# Editing a minibinder against MobC

Our target is the plasmid mobilization relaxosome protein MobC from Lacticaseibacillus paracasei.

Target sequence: MIDDNAIIPRIRRVGNLLNQITHTVNLTGTVSRKQVGAVKELVGELSKVLKKHFLERVLALCKTNKSDE

Starting binder: MSKKERKEKLEELMEELEEVVEKLIKAAKEGKSYSKEGLELQGKAFKVAEEIHELSKKIELSEDTFIRLIRILASVVYLYSNQ

Computed backbone of the complex, before any changes:
């Protein structure tokens, strides 16, 4: 389980926005320029969250590996 | 880089991200998400996502590519929400 407090709320926000876009596309049957732009921004946000998560886990791993020595 | 080359590169990056996500899901099922291998996959995921983001600024997304991006993003959200 990857329950990092700062990461989970941001992931959840990306998921909520993605669901809203998907719902609108399904209702209208069309993809607008605004929706394409929003998905591009969500890729950017997700990459930033993934980077933060990776760096925090690397730091946590380093602390764990040094605890016995 | 030509328009065709950018589209082909984006498709390659999207396939790479799909593969990394599949491997991360498998690692999660085996309890190995925070192993060295799992962390290496997580690092690759964010780097490929960064490349997709930067390249997407230079490309008009077809409806097919847009839908594929949505599916990839959903799988990443699923992975991190269920670990």
């Amino acid at each position: 389980m990857i329950d990092d407090n700062a990461i989970i709320p941001r992931i959840r926000r990306v998921g909520n926005l993605l669901n809203q876009i998907t719902h609108t596309v399904n209702l209208t049957g069309t993809v607008s320029r605004k929706q394409v732009g929003a998905v591009k921004e969500l890729v950017g946000e997700l990459s930033k969250v993934l980077k933060k998560h990776f760096l925090e886990r690397v730091l946590a791993l380093c602390k764990t590996n040094k605890s016995d020595e | 880089m030509s328009k065709k080359e950018r589209k082909e590169k984006l498709e390659e990056l999207m396939e790479e991200l799909e593969e990394v996500v599949e491997k991360l899901i498998k690692a999660a099922k085996e309890g190995k998400s925070y192993s060295k291998e799992g962390l290496e996959l997580q690092g690759k995921a964010f780097k490929v996502a960064e490349e997709i983001h930067e390249l997407s600024k230079k490309i008009e997304l077809s409806e097919d590519t847009f839908i594929r991006l949505i599916r990839i993003l959903a799988s990443v959200v699923y992975l991190y929400s269920n670990q």

Every structure and outcome here is a model's prediction, untested by experiment.

## 1. S56->K and S81->E

Predicted binding after S56->K and S81->E: sharply reduced. In the starting binder, our first reference, S56 on helix 2 lies against MobC's K40 and makes a backbone hydrogen bond to it, while S81 on helix 3 grazes MobC's I11. The mutant cannot be placed reliably. Two neighbouring lysines may repel, but either edit could be responsible, and we keep neither.

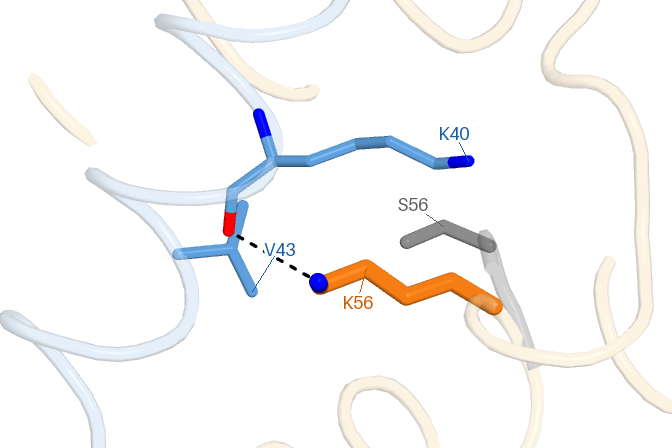
S56->K, with the old side chain gray, the new one orange, and target K40 and V43 blue. Here and below, any dashes link polar atoms that lie close in one sampled model; a bond that most other predictions lack is treated as absent in the text.

## 2. F46->M and F66->L

Next, F46->M with F66->L. Predicted outcome: a large loss of affinity. The binder's F46, on helix 2, covers target L50, K51 and F54; its F66, on helix 3, meets target V31, Q35, V36 and V39. With both rings gone, no convincing complex forms, perhaps because the smaller replacements cover these greasy patches poorly.

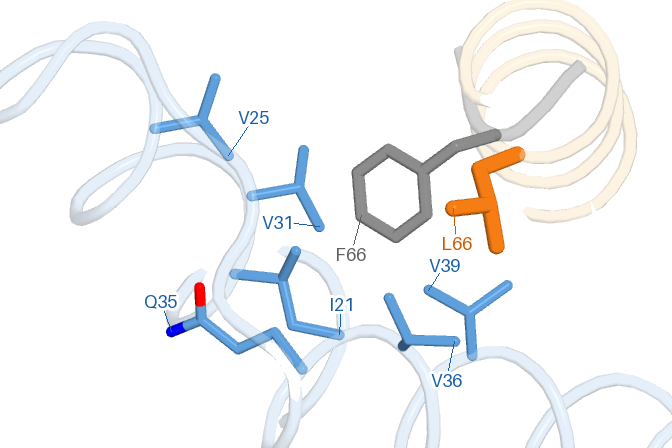
F66->L among target V31, Q35, V36 and V39.

## 3. Y34->V and H53->D

Against the target, Y34->V with H53->D makes for a better predicted binder. In a binder loop, Y34 leans on target R57, which valine only brushes. On helix 2, the binder's H53 touches target V43 and G44; aspartate keeps only G44. Binder I52 and S56 also ease off target V43 and K40, respectively.

So the contacts don't explain the gain. Aspartate might suit the positive charge of nearby target K40, but we cannot credit either edit alone. Both go into the new reference.

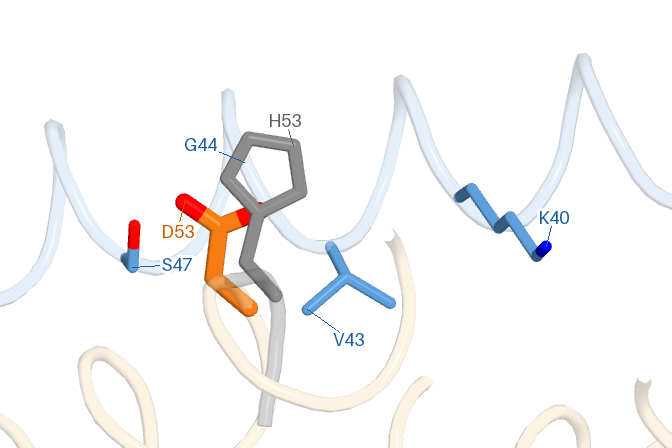
The binder's H53->D near target K40, V43, G44 and S47.

## 4. Q42->G and L61->F

With Q42->G and L61->F, the binder may well hold MobC less avidly, the model suggests. On helix 2, Q42 skims target H53, F54 and R57, and glycine skims only F54. At binder loop position 61, phenylalanine meets target V36 and K40, as leucine does. Glycine may loosen the helix, or the ring may fit awkwardly. The reference stands.

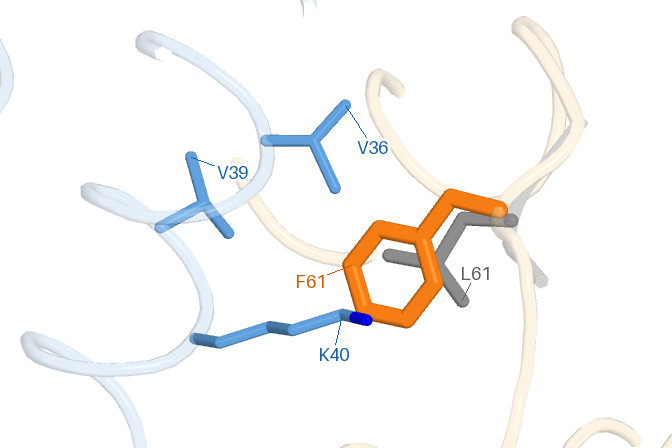
L61->F beside target V36, V39 and K40.

## 5. I52->M

Summary for I52->M: a roughly neutral change in predicted binding. Either side chain at this helix 2 position only just reaches target V43, so exchanging one hydrophobic residue for another probably matters little. We stay with isoleucine.

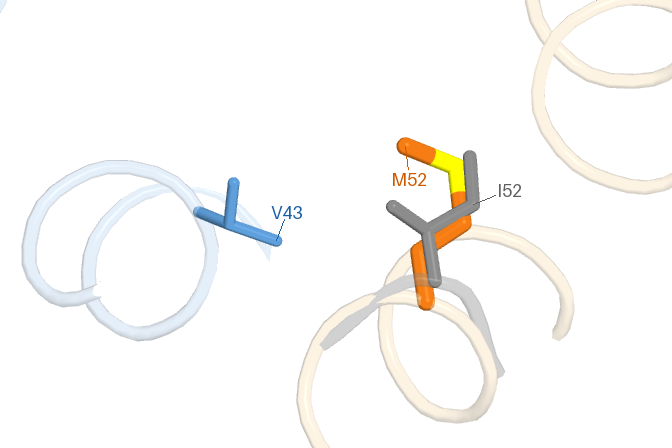
I52->M next to target V43.

## 6. L39->D and Q83->D

We try L39->D with Q83->D; binding drops steeply, per the model. In the reference, L39 on helix 2 rests on target F54 and R57, and the binder's terminal Q83 grazes target H53 and R57. The mutant has no dependable placement. You might expect aspartate to welcome an arginine, but burying its charge against phenylalanine could cost more. We discard both edits.

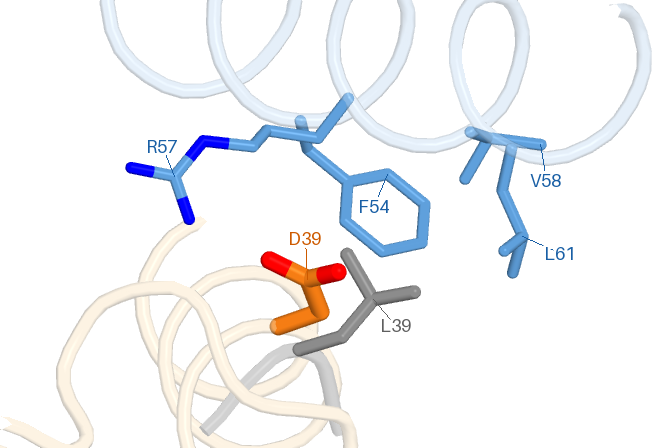
L39->D, laid onto the reference pose, near target F54, R57, V58 and L61.

## 7. V76->M

Computed binding after V76->M: greatly reduced. On helix 3, valine and methionine both contact target L46 and L50, and binder L39 even gains target L61. Those contacts leave the loss unexplained, though the longer chain may crowd a space that fits valine.

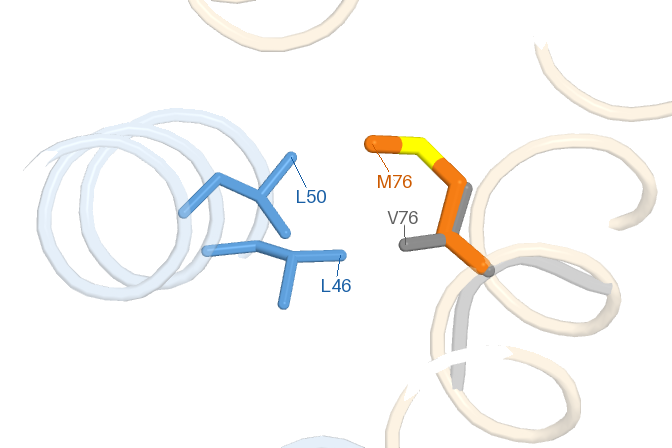
V76->M against target L46 and L50.

## 8. F46->L

Now F46->L. Predicted outcome: much lower affinity. Leucine still reaches target L50, K51 and F54, but binder A49 comes away from target S47. Notice that having the same neighbours need not mean fitting equally well: the broad, flat ring probably fills this site better.

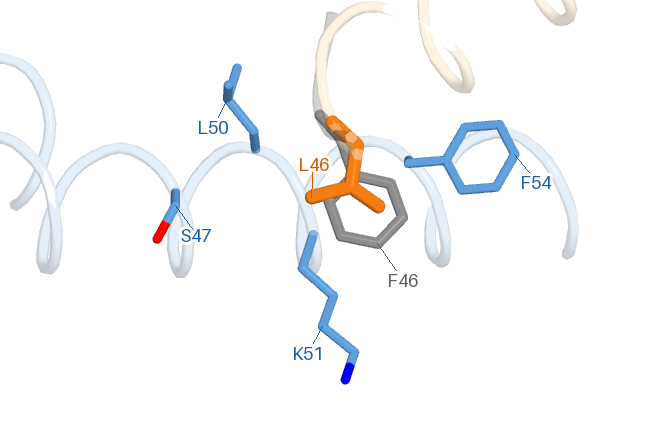
F46->L with target S47, L50, K51 and F54.

## 9. F46->Y and Q83->D

Against MobC, F46->Y with Q83->D makes for a worse binder in the model. Tyrosine retains the ring's contacts with target L50, K51 and F54. The binder's last residue trades a faint touch on target H53 and R57 for one on target I8. A hydroxyl may be unwelcome in the greasy patch, but the new charge could also be the cause.

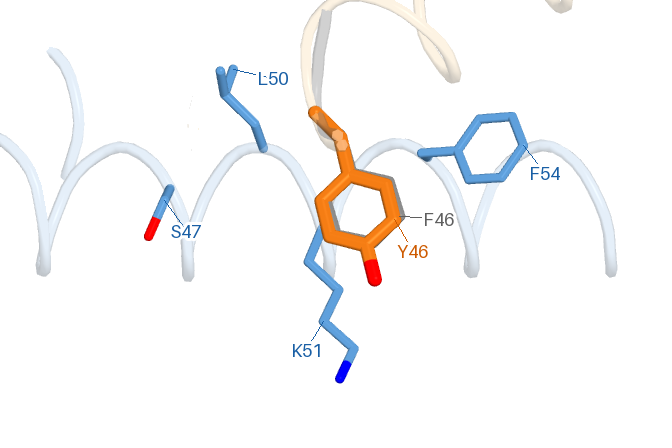
F46->Y with target S47, L50, K51 and F54.

## 10. F66->L

With F66->L alone, the binder is expected to bind far less avidly. Leucine keeps target V31, V36 and V39 but loses Q35, and binder L61 slips off target V36. Here we can isolate the cost, and it suggests that the ring's bulk supports this whole corner.

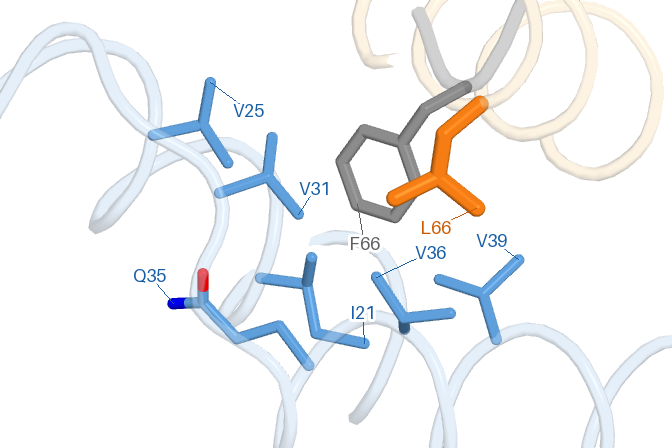
F66->L near target V25, V31, Q35, V36 and V39.

## 11. G43->V and E63->A

Summary for G43->V with E63->A: a major predicted setback. On helix 2, valine presses on target F54, which glycine scarcely reaches. On helix 3, alanine gives up glutamate's contact with target V31. The binder shifts, and its L73 leaves target L46. Valine may act as a wedge, though the shortened glutamate could contribute.

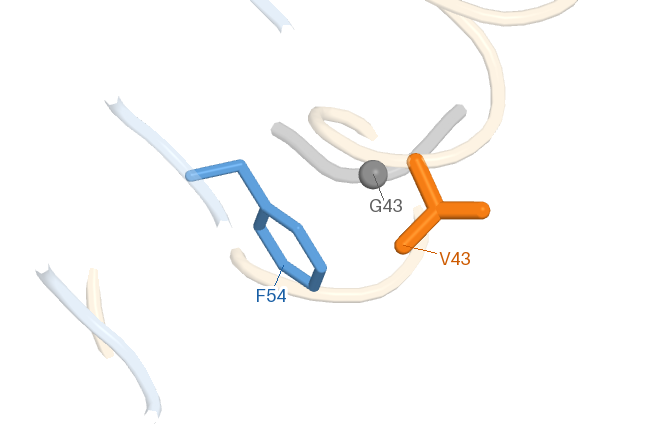
G43->V facing target F54.

## 12. V77->N and Q83->S

We try V77->N with Q83->S; modelled binding falls a long way, and no trustworthy arrangement emerges. In the reference, V77 on helix 3 nestles against target I11, V14 and G15, whereas binder Q83 hardly engages. The likelier culprit is asparagine, whose polar amide would find few partners there.

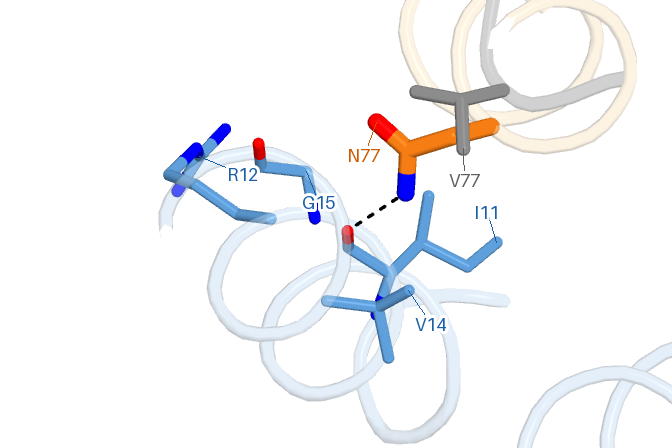
V77->N beside target I11, R12, V14 and G15.

## 13. A49->R

Predicted binding after A49->R: severely reduced. Alanine's methyl group on helix 2 sits against target S47, and with arginine the model cannot settle on a complex. There is probably no room for a long, charged side chain.

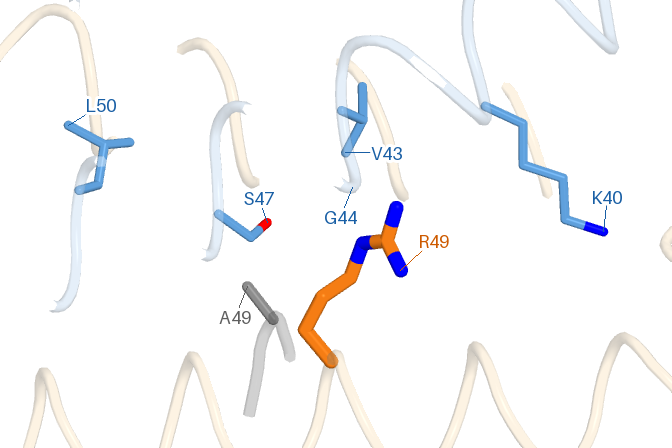
A49->R near target V43, G44, S47 and L50.

## 14. F46->M and E63->L

Consider F46->M with E63->L. Predicted outcome: a heavy loss of affinity. Binder F46 normally covers target L50, K51 and F54, and binder E63 meets target V31; the mutant finds no reliable position. That fits a need for the ring, although the two edits remain entangled.

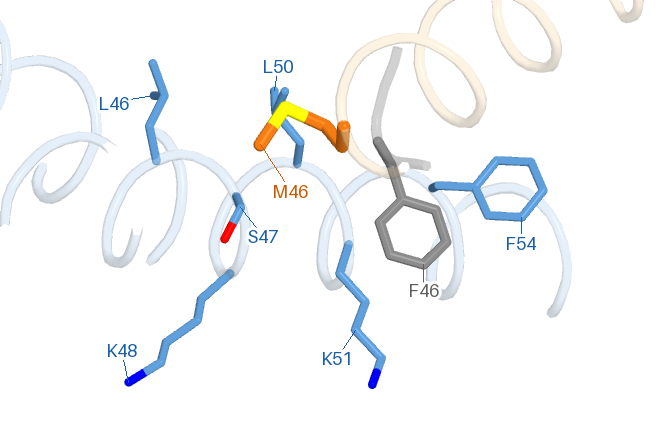
F46->M, laid onto the reference pose, near target L50, K51 and F54.

## 15. Y80->F

Against the target, Y80->F makes for a better binder, by prediction. The helix 3 ring keeps target I11, L50 and H53 and adds target I7. Shedding the hydroxyl plausibly lets it settle among hydrophobic neighbours without burying a polar group.

Elsewhere, binder F66 and L73 gain target V25 and L42, while binder L69 and V76 lose target V43 and L50. Most of those shifts also accompany the neutral I52->M, so they explain little. This mutant becomes the reference.

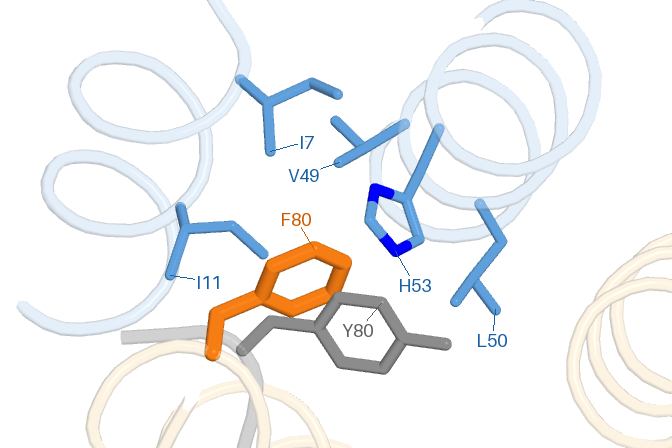
Y80->F among target I7, I11, L50 and H53.

## 16. L61->Y and F66->I

With L61->Y and F66->I, the modelled binder may well grip less tightly. Tyrosine keeps target K40 but loses V36. Isoleucine keeps target V31, V36 and V39 but loses V25 and Q35, and binder V77 leaves target V14. Binder E63 gains hydrogen bonds to target T30 and the V31 backbone, apparently too little to repay the lost packing. We keep neither edit.

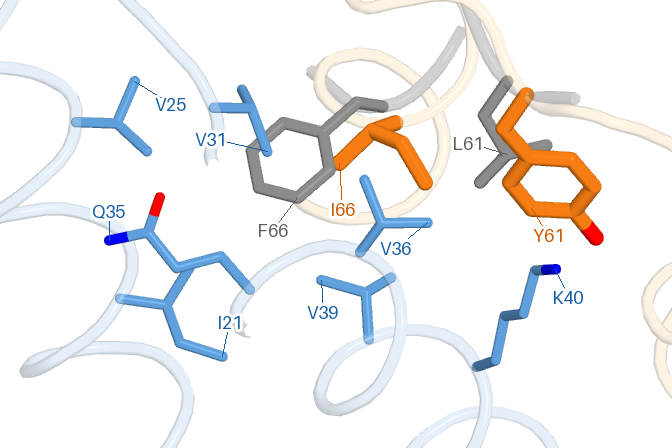
F66->I and L61->Y near target V25, V31, Q35, V36, V39 and K40.

## 17. L69->V

Summary for L69->V: a large computed setback. Leucine on helix 3 reaches target V39, while the valine mutant yields no credible complex. Valine is shorter and less comfortable in a helix, and either property could matter.

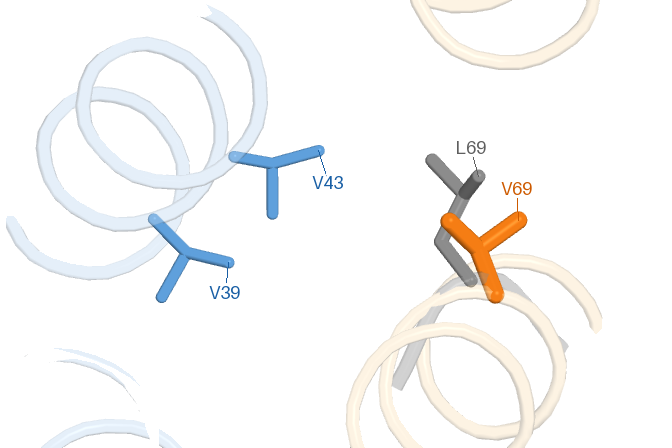
L69->V beside target V39 and V43.

## What MobC wants from a binder

The best design is mutant 15, carrying Y34->V, H53->D and Y80->F. Its interface is confidently modelled, and it is predicted to bind far better than the start.

Final sequence: MSKKERKEKLEELMEELEEVVEKLIKAAKEGKSVSKEGLELQGKAFKVAEEIDELSKKIELSEDTFIRLIRILASVVYLFSNQ

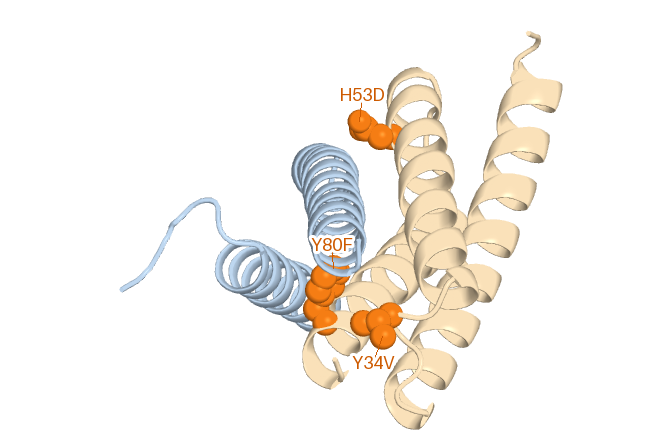
The final complex, with MobC pale blue, the binder pale orange, and the side chains from Y34->V, H53->D and Y80->F as orange spheres.

The predictions favor a closely fitted, mostly hydrophobic face on binder helices 2 and 3. They prefer phenylalanine at 46, against target L50 and K51; at 66, against the target's valine cluster; and at 80, against target I7 and I11. Between these, size appears to matter: small alanine at 49, compact valine at 76 and the longer leucine at 69. Position 52 tolerates methionine.

Paired edits give less certain support for valine at binder position 34 with aspartate at 53, and for keeping the binder's L39, G43, L61 and V77. The predictions argue against replacing the rings at 46 and 66 with smaller side chains, adding bulk at 49 or 76 and, more tentatively, putting polar groups against MobC's hydrophobic surface.